# Fitting a nanobody to a nuclear transport factor 2 family protein

The nanobody covered a surface of helices, strands and a connecting loop on its target, a nuclear transport factor 2 family protein from Pseudonocardiaceae. Every structure and binding outcome here was predicted, not measured.

Target sequence: MTGPDAVSVLAGFYDSYRSRNWSELAERTGPDAVWRQAASLPWAGEWKGADGFAAMMARIAECATLTVTGNRSTALGADGVLVEVDATFTARTSGRSLDTRVLELYRVRDGLVDGADAFYLDTHALAGLLAESAGPR

Starting nanobody: EVQLVESGGGLVQTGGSLRLSCTASGSIFGNNNMGWYRQVPGTQYELVAGIYSNGSTRYEDSVKGRFTISRDNAKNTLYLQMNSLKPEDTGMYYCAGMLGMFPLDSWGQGTQVTVSS

This is the structural model for those sequences.
Amino acid sequence: MTGPDAVSVLAGFYDSYRSRNWSELAERTGPDAVWRQAASLPWAGEWKGADGFAAMMARIAECATLTVTGNRSTALGADGVLVEVDATFTARTSGRSLDTRVLELYRVRDGLVDGADAFYLDTHALAGLLAESAGPR
Amino acid sequence: EVQLVESGGGLVQTGGSLRLSCTASGSIFGNNNMGWYRQVPGTQYELVAGIYSNGSTRYEDSVKGRFTISRDNAKNTLYLQMNSLKPEDTGMYYCAGMLGMFPLDSWGQGTQVTVSS
């Protein structure tokens, strides 16, 4: 086990994001990175690059707060990381919550994060929770 | 609803010690990748210390030798022992998972640490 492994690469990427070090985040992000989100959610679609990642996260923040209650990572060879996230989503407009799980399949290449696909245990329930936030308050 | 609750902050003089705790409101810690983060008002968040599922730890350079991260799975609690505190350690401290797509400012209330000279 020599040099940085895929989990360590991903850790550095997230340290940059959480420190709001946007230039370092860009340096740790692949130039063609793509972030894919489930089509039925308010943050659906493909988000591109480091700017796309930050915009995606801002969109999630507009819809919900998250309490992460479990967080596990598994290297998938040299090029991938599976992250298991147990979380409570709280919809900002209704204040209602859903306990659920998200799997995040990251691509790592040449010491850079090339994006991820997010898979939700129950996208239907989450979409329903978030749709309640669309009503007048 | 499961939340992470930080506690143990307070006002302390330079050279003093504090022990921060982070407890989930449900049964959830296990061998998670968890960390302590801090923010001084007007500054960016920074990772202070982390503990990975394999037991390895990580520390910001300015806290190495002074801070110790640990966990007690029987109590479902993450700890940060802070010794030899300095005024620059002042800030709001949060515990969180280290990896995953959760936005900035999606933290709990945190616990305030204030170190006076």

Residues are numbered sequentially along each chain, not by an antibody scheme. All mutations were in the nanobody, and each design was built on the best so far, called the working design.

## The CDR loops on the helices and strands

In silico, Arg58 to Leu with Leu99 to Phe sharply lowered affinity. Arg58, in CDR2, had formed a salt bridge with target Asp15, while Leu99, in CDR3, had rested against target Leu10, Ala11, Tyr14 and Val83. The variant could not be placed reliably, so the lost charge and added bulk were only possible causes. Both mutations were dropped.

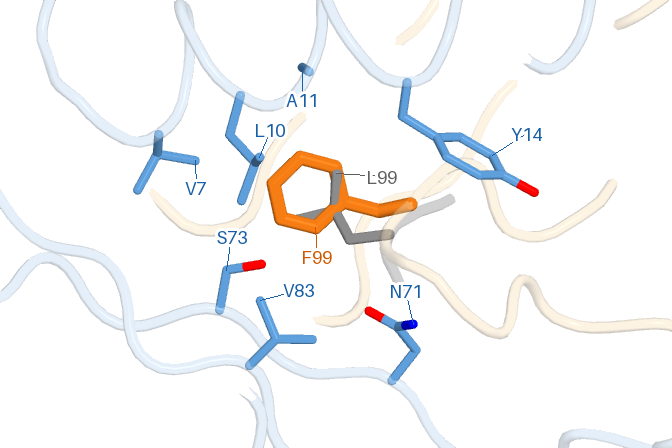
Leu99 to Phe near target Leu10, Ala11 and Tyr14, with the old side chain gray, the new one orange and target residues blue. Only one of the repeated predictions is pictured each time, with dashes for its possible hydrogen bonds; the text counts only contacts that most of the models share.

Relative to the working design, Phe29 to Ala was predicted to bind better. Neither side chain at this CDR1 position touched the target consistently, so the contacts did not explain the gain. Ala29 was carried forward.

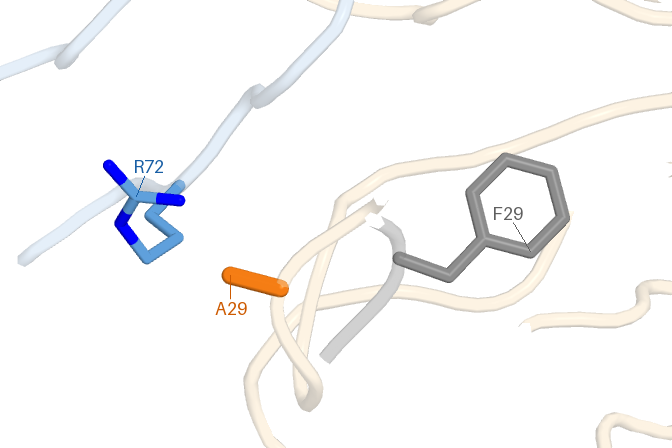
Phe29 to Ala, shown with target Arg72.

For Leu99 to Gly with Leu104 to Phe, the takeaway was that predicted binding deteriorated greatly. Glycine gave up leucine's hydrophobic contacts and only grazed target Tyr14 and Asn71. Farther along CDR3, Phe104 kept target Arg18 but exchanged Tyr17 and Arg20 for Val68. The loop also lost backbone hydrogen bonds to target Arg18, suggesting that it had shifted. Neither mutation was kept.

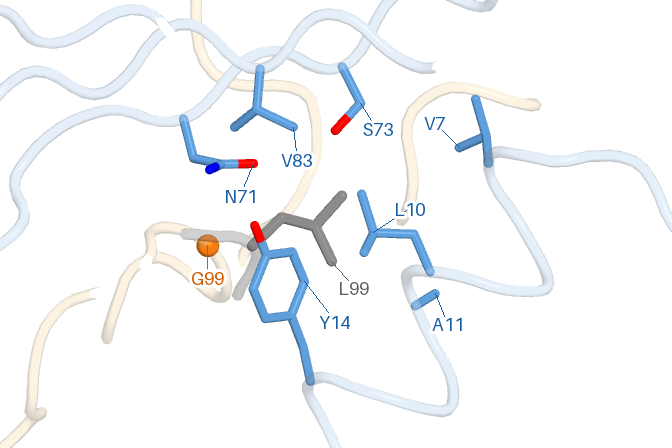
Leu99 to Gly among target Leu10, Ala11, Tyr14 and Asn71.

The computed affinity of Ile28 to Ser with Met101 to Arg came out far behind the working design, which stood. Ile28, in CDR1, had no stable contact at this stage, but Met101, in CDR3, had nestled among target Trp35, Met56, Met57 and Glu104. Those largely nonpolar surroundings may have suited a charged arginine poorly, although no dependable structure emerged to show it.

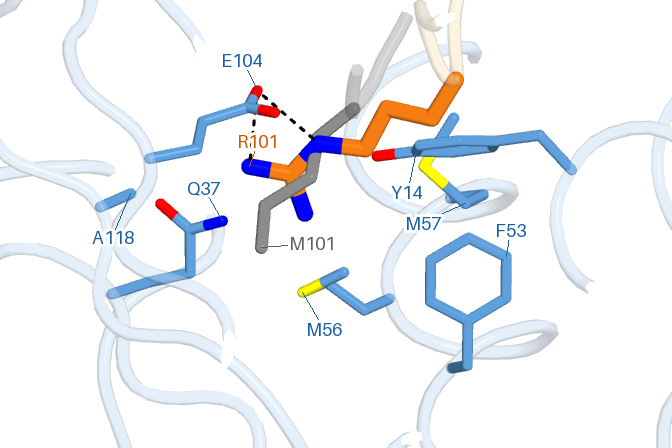
Met101 to Arg near target Met56, Met57 and Glu104.

## CDR1 along the target strand

Gly30 to Ser with Asn32 to Ser raised affinity in silico. Both original residues had only brushed the target. Now the Ser30 backbone hydrogen-bonded to target Arg72, Ser32 bonded to the backbone of target Asn71, and binder Ala29 paired its backbone with that of target Thr69. CDR1 seemed to fit the strand more closely, though neither mutation could be credited alone. Both joined the working design.

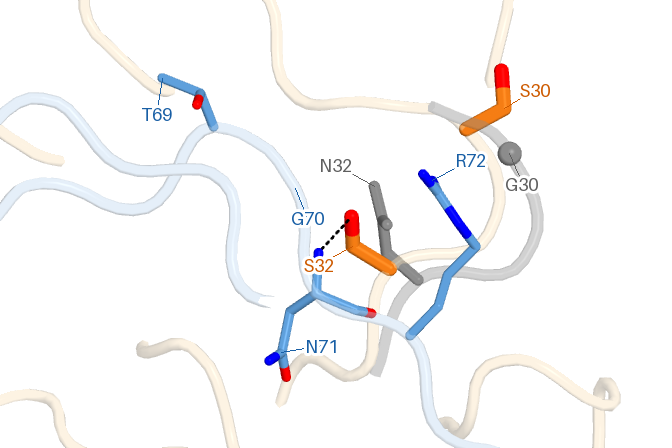
Gly30 to Ser and Asn32 to Ser beside target Thr69, Asn71 and Arg72.

## CDR3 between helix and sheet

Against that working design, Gly100 to Ile with Phe102 to Ser was expected to bind worse. Ile100 reached target Val68 and Asn71, but serine removed a ring that had lain against target Leu66, Val68 and Val85. Both positions lost backbone hydrogen bonds to target Arg18. A new bond from the Ser102 backbone to target Tyr17 apparently did not compensate, and the pair was discarded.

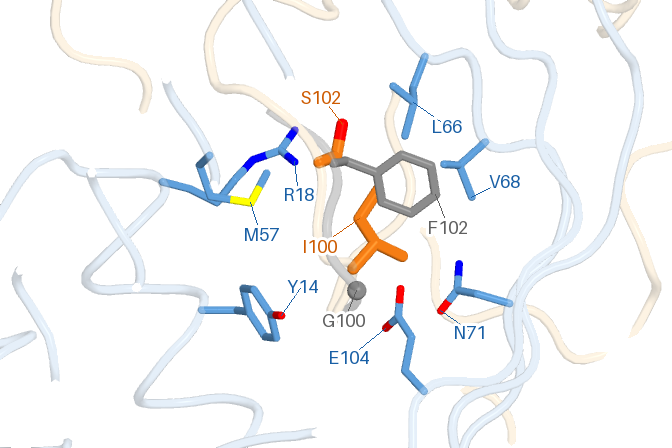
Gly100 to Ile and Phe102 to Ser near target Arg18, Leu66 and Val68.

The verdict on Leu104 to Phe alone was that modelled binding deteriorated. The ring met the same target residues as leucine, namely Tyr17, Arg18, Arg20 and Trp22, but the backbone hydrogen bond to Tyr17 disappeared. Neighboring binder Pro103 also left target Met57. The larger, flatter side chain may have nudged the loop, and leucine stayed.

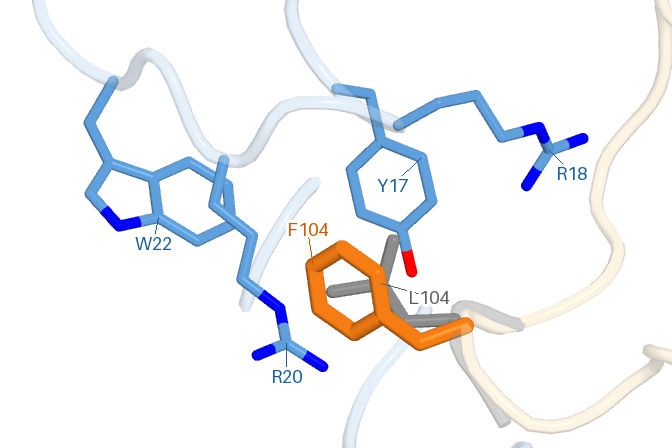
Leu104 to Phe beside target Tyr17, Arg18, Arg20 and Trp22.

Met98 to Gln with Gly100 to Leu came out behind the working design in predicted affinity. Met98 had made only glancing contact, whereas the Gln98 backbone bonded to target Asn71, and Leu100 reached target Tyr14 and Val85. However, the backbone bonds from binder position 99 to target Asn71 and from position 100 to target Arg18 were lost. The exchange appeared unfavorable and was not retained.

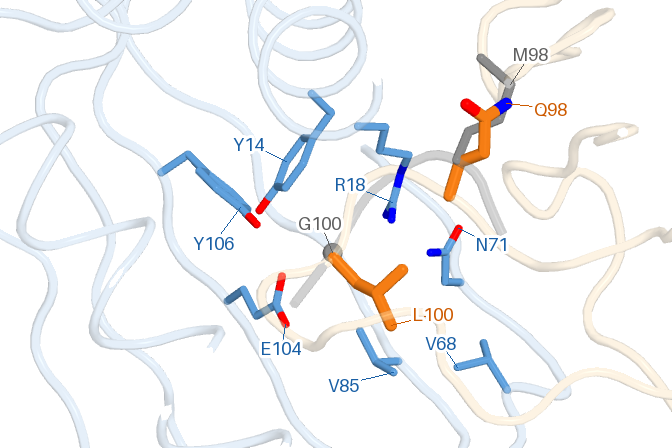
Met98 to Gln and Gly100 to Leu near target Tyr14, Arg18, Asn71 and Val85.

## The target's first helix and the facing strands

In silico, Met34 to Arg with Leu99 to Phe lowered affinity. Phe99 preserved leucine's contacts and added target Val7 and Ser73, but Arg34, in CDR1, lost methionine's contact with target Val68. Binder Phe102 and Pro103 also lost some packing. Either mutation could have been responsible, and both were set aside despite the wider reach of the ring.

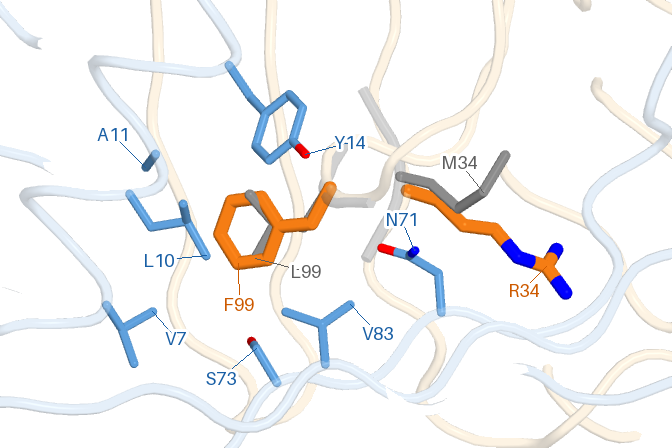
Met34 to Arg and Leu99 to Phe, shown with target Val7, Leu10, Tyr14 and Ser73.

Compared with the working design, Ser30 to Asp with Met98 to Trp was predicted to bind better. Asp30 gave up the backbone bond to target Arg72, but Trp98 settled against target Leu10, Ala11, Tyr14 and Asn71, much of the site previously held by binder Leu99. That leucine now lay against target Arg18 and Val68, while binder Tyr37 and Tyr52 gained hydrogen bonds to target Asp15. The broad indole ring plausibly filled the site better, although its effect was not isolated. Both mutations were carried forward.

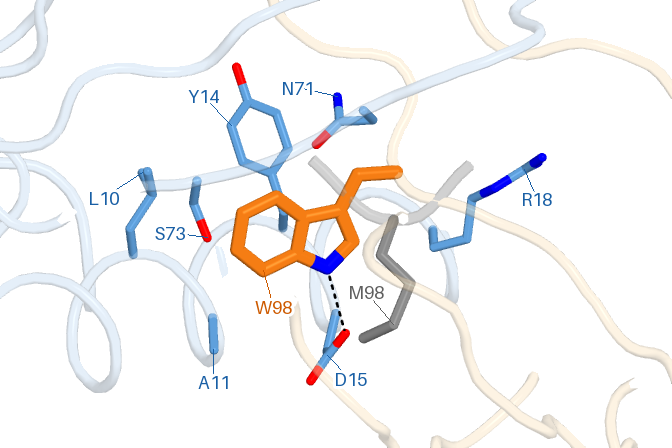
Met98 to Trp among target Leu10, Ala11, Tyr14 and Asn71.

## The hydrophobic pocket and its polar rim

The takeaway for Arg58 to Tyr with Phe102 to Trp was a large deterioration in computed binding. Tyr58 lost the salt bridge to target Asp15 and found no lasting partner. Phe102 had been surrounded by target Ile60, Leu66, Val85, Phe89, Val102 and Tyr120, whereas tryptophan met only target Leu66 and Val68. It may have been too bulky for this pocket, and the working design was unchanged.

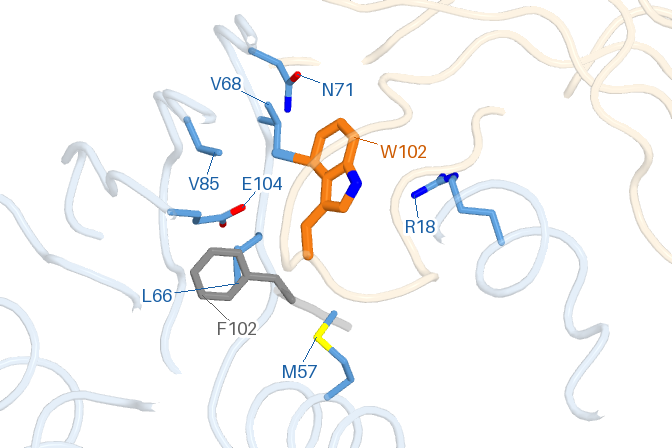
Phe102 to Trp near target Leu66, Val68 and Val85.

The predicted affinity of Ile28 to Pro with Leu104 to Thr fell far behind the working design. Proline loosened the contact that Ile28 by then made with target Thr69. Threonine kept target Arg18 but lost Tyr17, Arg20 and Trp22, perhaps because it was too short and polar to span them. The salt bridge from binder Asp105 to target Arg18 also broke. Neither mutation survived.

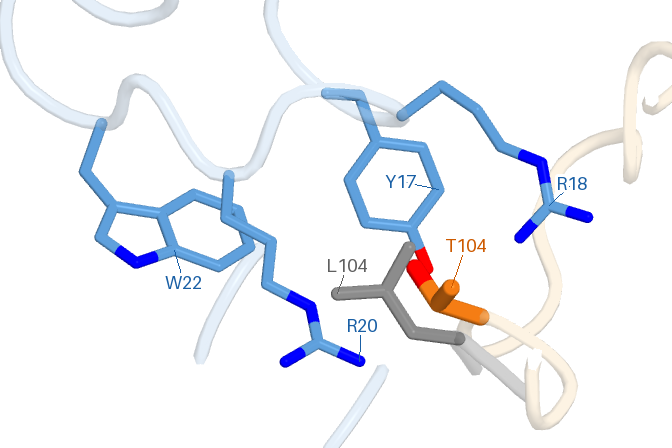
Leu104 to Thr beside target Tyr17, Arg18, Arg20 and Trp22.

Asn33 to Asp with Leu99 to Ser greatly lowered affinity in silico. In CDR1, Asp33 retained backbone pairing with target Asn71 and still bonded to target Ser73, but lost the other bonds to Asn71. Unlike asparagine, a charged aspartate side chain cannot donate a hydrogen bond. Ser99 traded packing against target Arg18 and Val68 for a backbone bond to target Tyr14. Either loss might have mattered, and the pair was dropped.

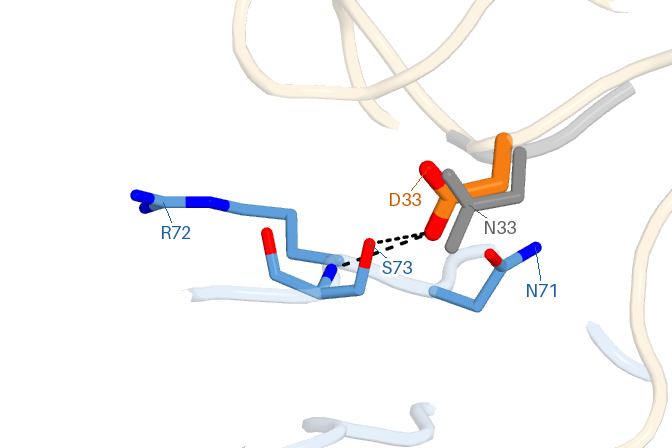
Asn33 to Asp beside target Asn71, Arg72 and Ser73.

Relative to the working design, Ile28 to Val with Met101 to Pro was expected to bind far worse. Ile28 had touched target Thr69, while Met101 had filled a site including target Trp35, Met56 and Ala118 and made backbone bonds to target Tyr14 and Glu104. Proline lacks both methionine's reach and a backbone NH, but without a trustworthy model of the complex this explanation remained tentative. Both mutations were rejected.

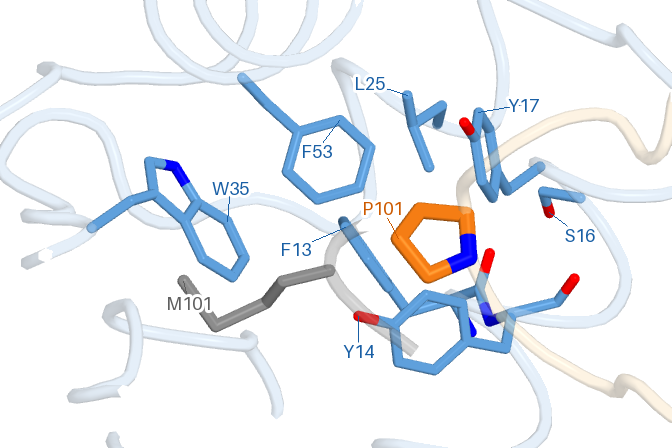
Met101 to Pro, laid onto the earlier design's pose, near target Tyr14, Tyr17 and Trp35.

For Trp98 to Gly with Leu99 to Gly, the upshot was that predicted binding deteriorated severely. The side chains that had covered target Leu10, Ala11, Tyr14, Arg18 and Val68 were gone, leaving these positions with only target Asn71. Binder Ala29 and Asn33 also lost their backbone pairing with the strand, although Ser32 gained such a bond. Empty space and a more flexible loop were plausible causes, and the glycines were not kept.

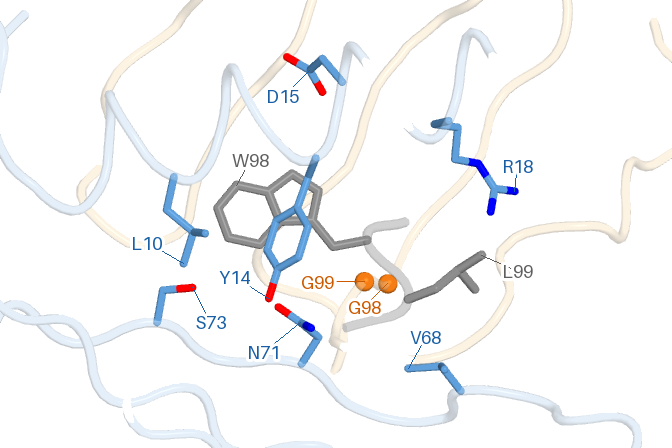
Trp98 to Gly and Leu99 to Gly near target Leu10, Tyr14, Arg18 and Val68.

## The whole interface

The best design carried Phe29 to Ala, Gly30 to Asp (by way of Ser), Asn32 to Ser and Met98 to Trp. It was predicted to bind far better than the starting nanobody, with a confidently modelled interface.

Final nanobody: EVQLVESGGGLVQTGGSLRLSCTASGSIADNSNMGWYRQVPGTQYELVAGIYSNGSTRYEDSVKGRFTISRDNAKNTLYLQMNSLKPEDTGMYYCAGWLGMFPLDSWGQGTQVTVSS

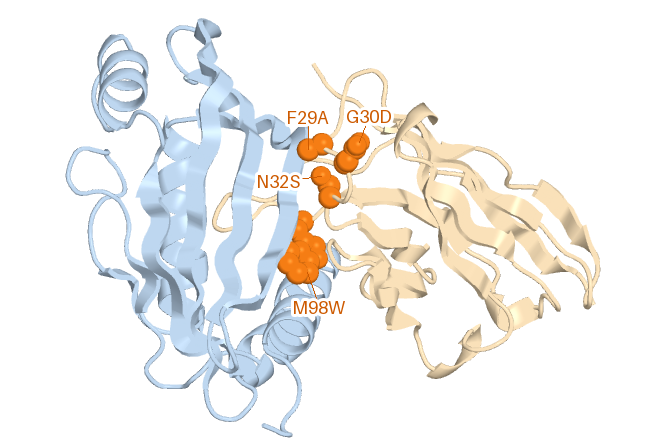
The final complex, with the target pale blue, the binder pale orange and side chains that differ from the start as orange spheres.

The predictions favored a binder whose CDR3 supplied hydrophobic side chains of matching size: Trp98 against the target's first helix, Leu99 beside it, Met101 and Phe102 in the largely nonpolar pocket, and Leu104 across target Tyr17 and Trp22. Glycine was preferred at binder position 100, though its replacements, like most others, were tested only alongside a second mutation.

Around that core, the favored binder had small residues at positions 29 and 32, a hydrogen-bonding Asn33 along the target strand, and Arg58 opposite target Asp15. The predictions argued against designs that stripped side chains from binder positions 98 and 99, put charge or proline at 101, or made 102 or 104 either bulkier or small and polar.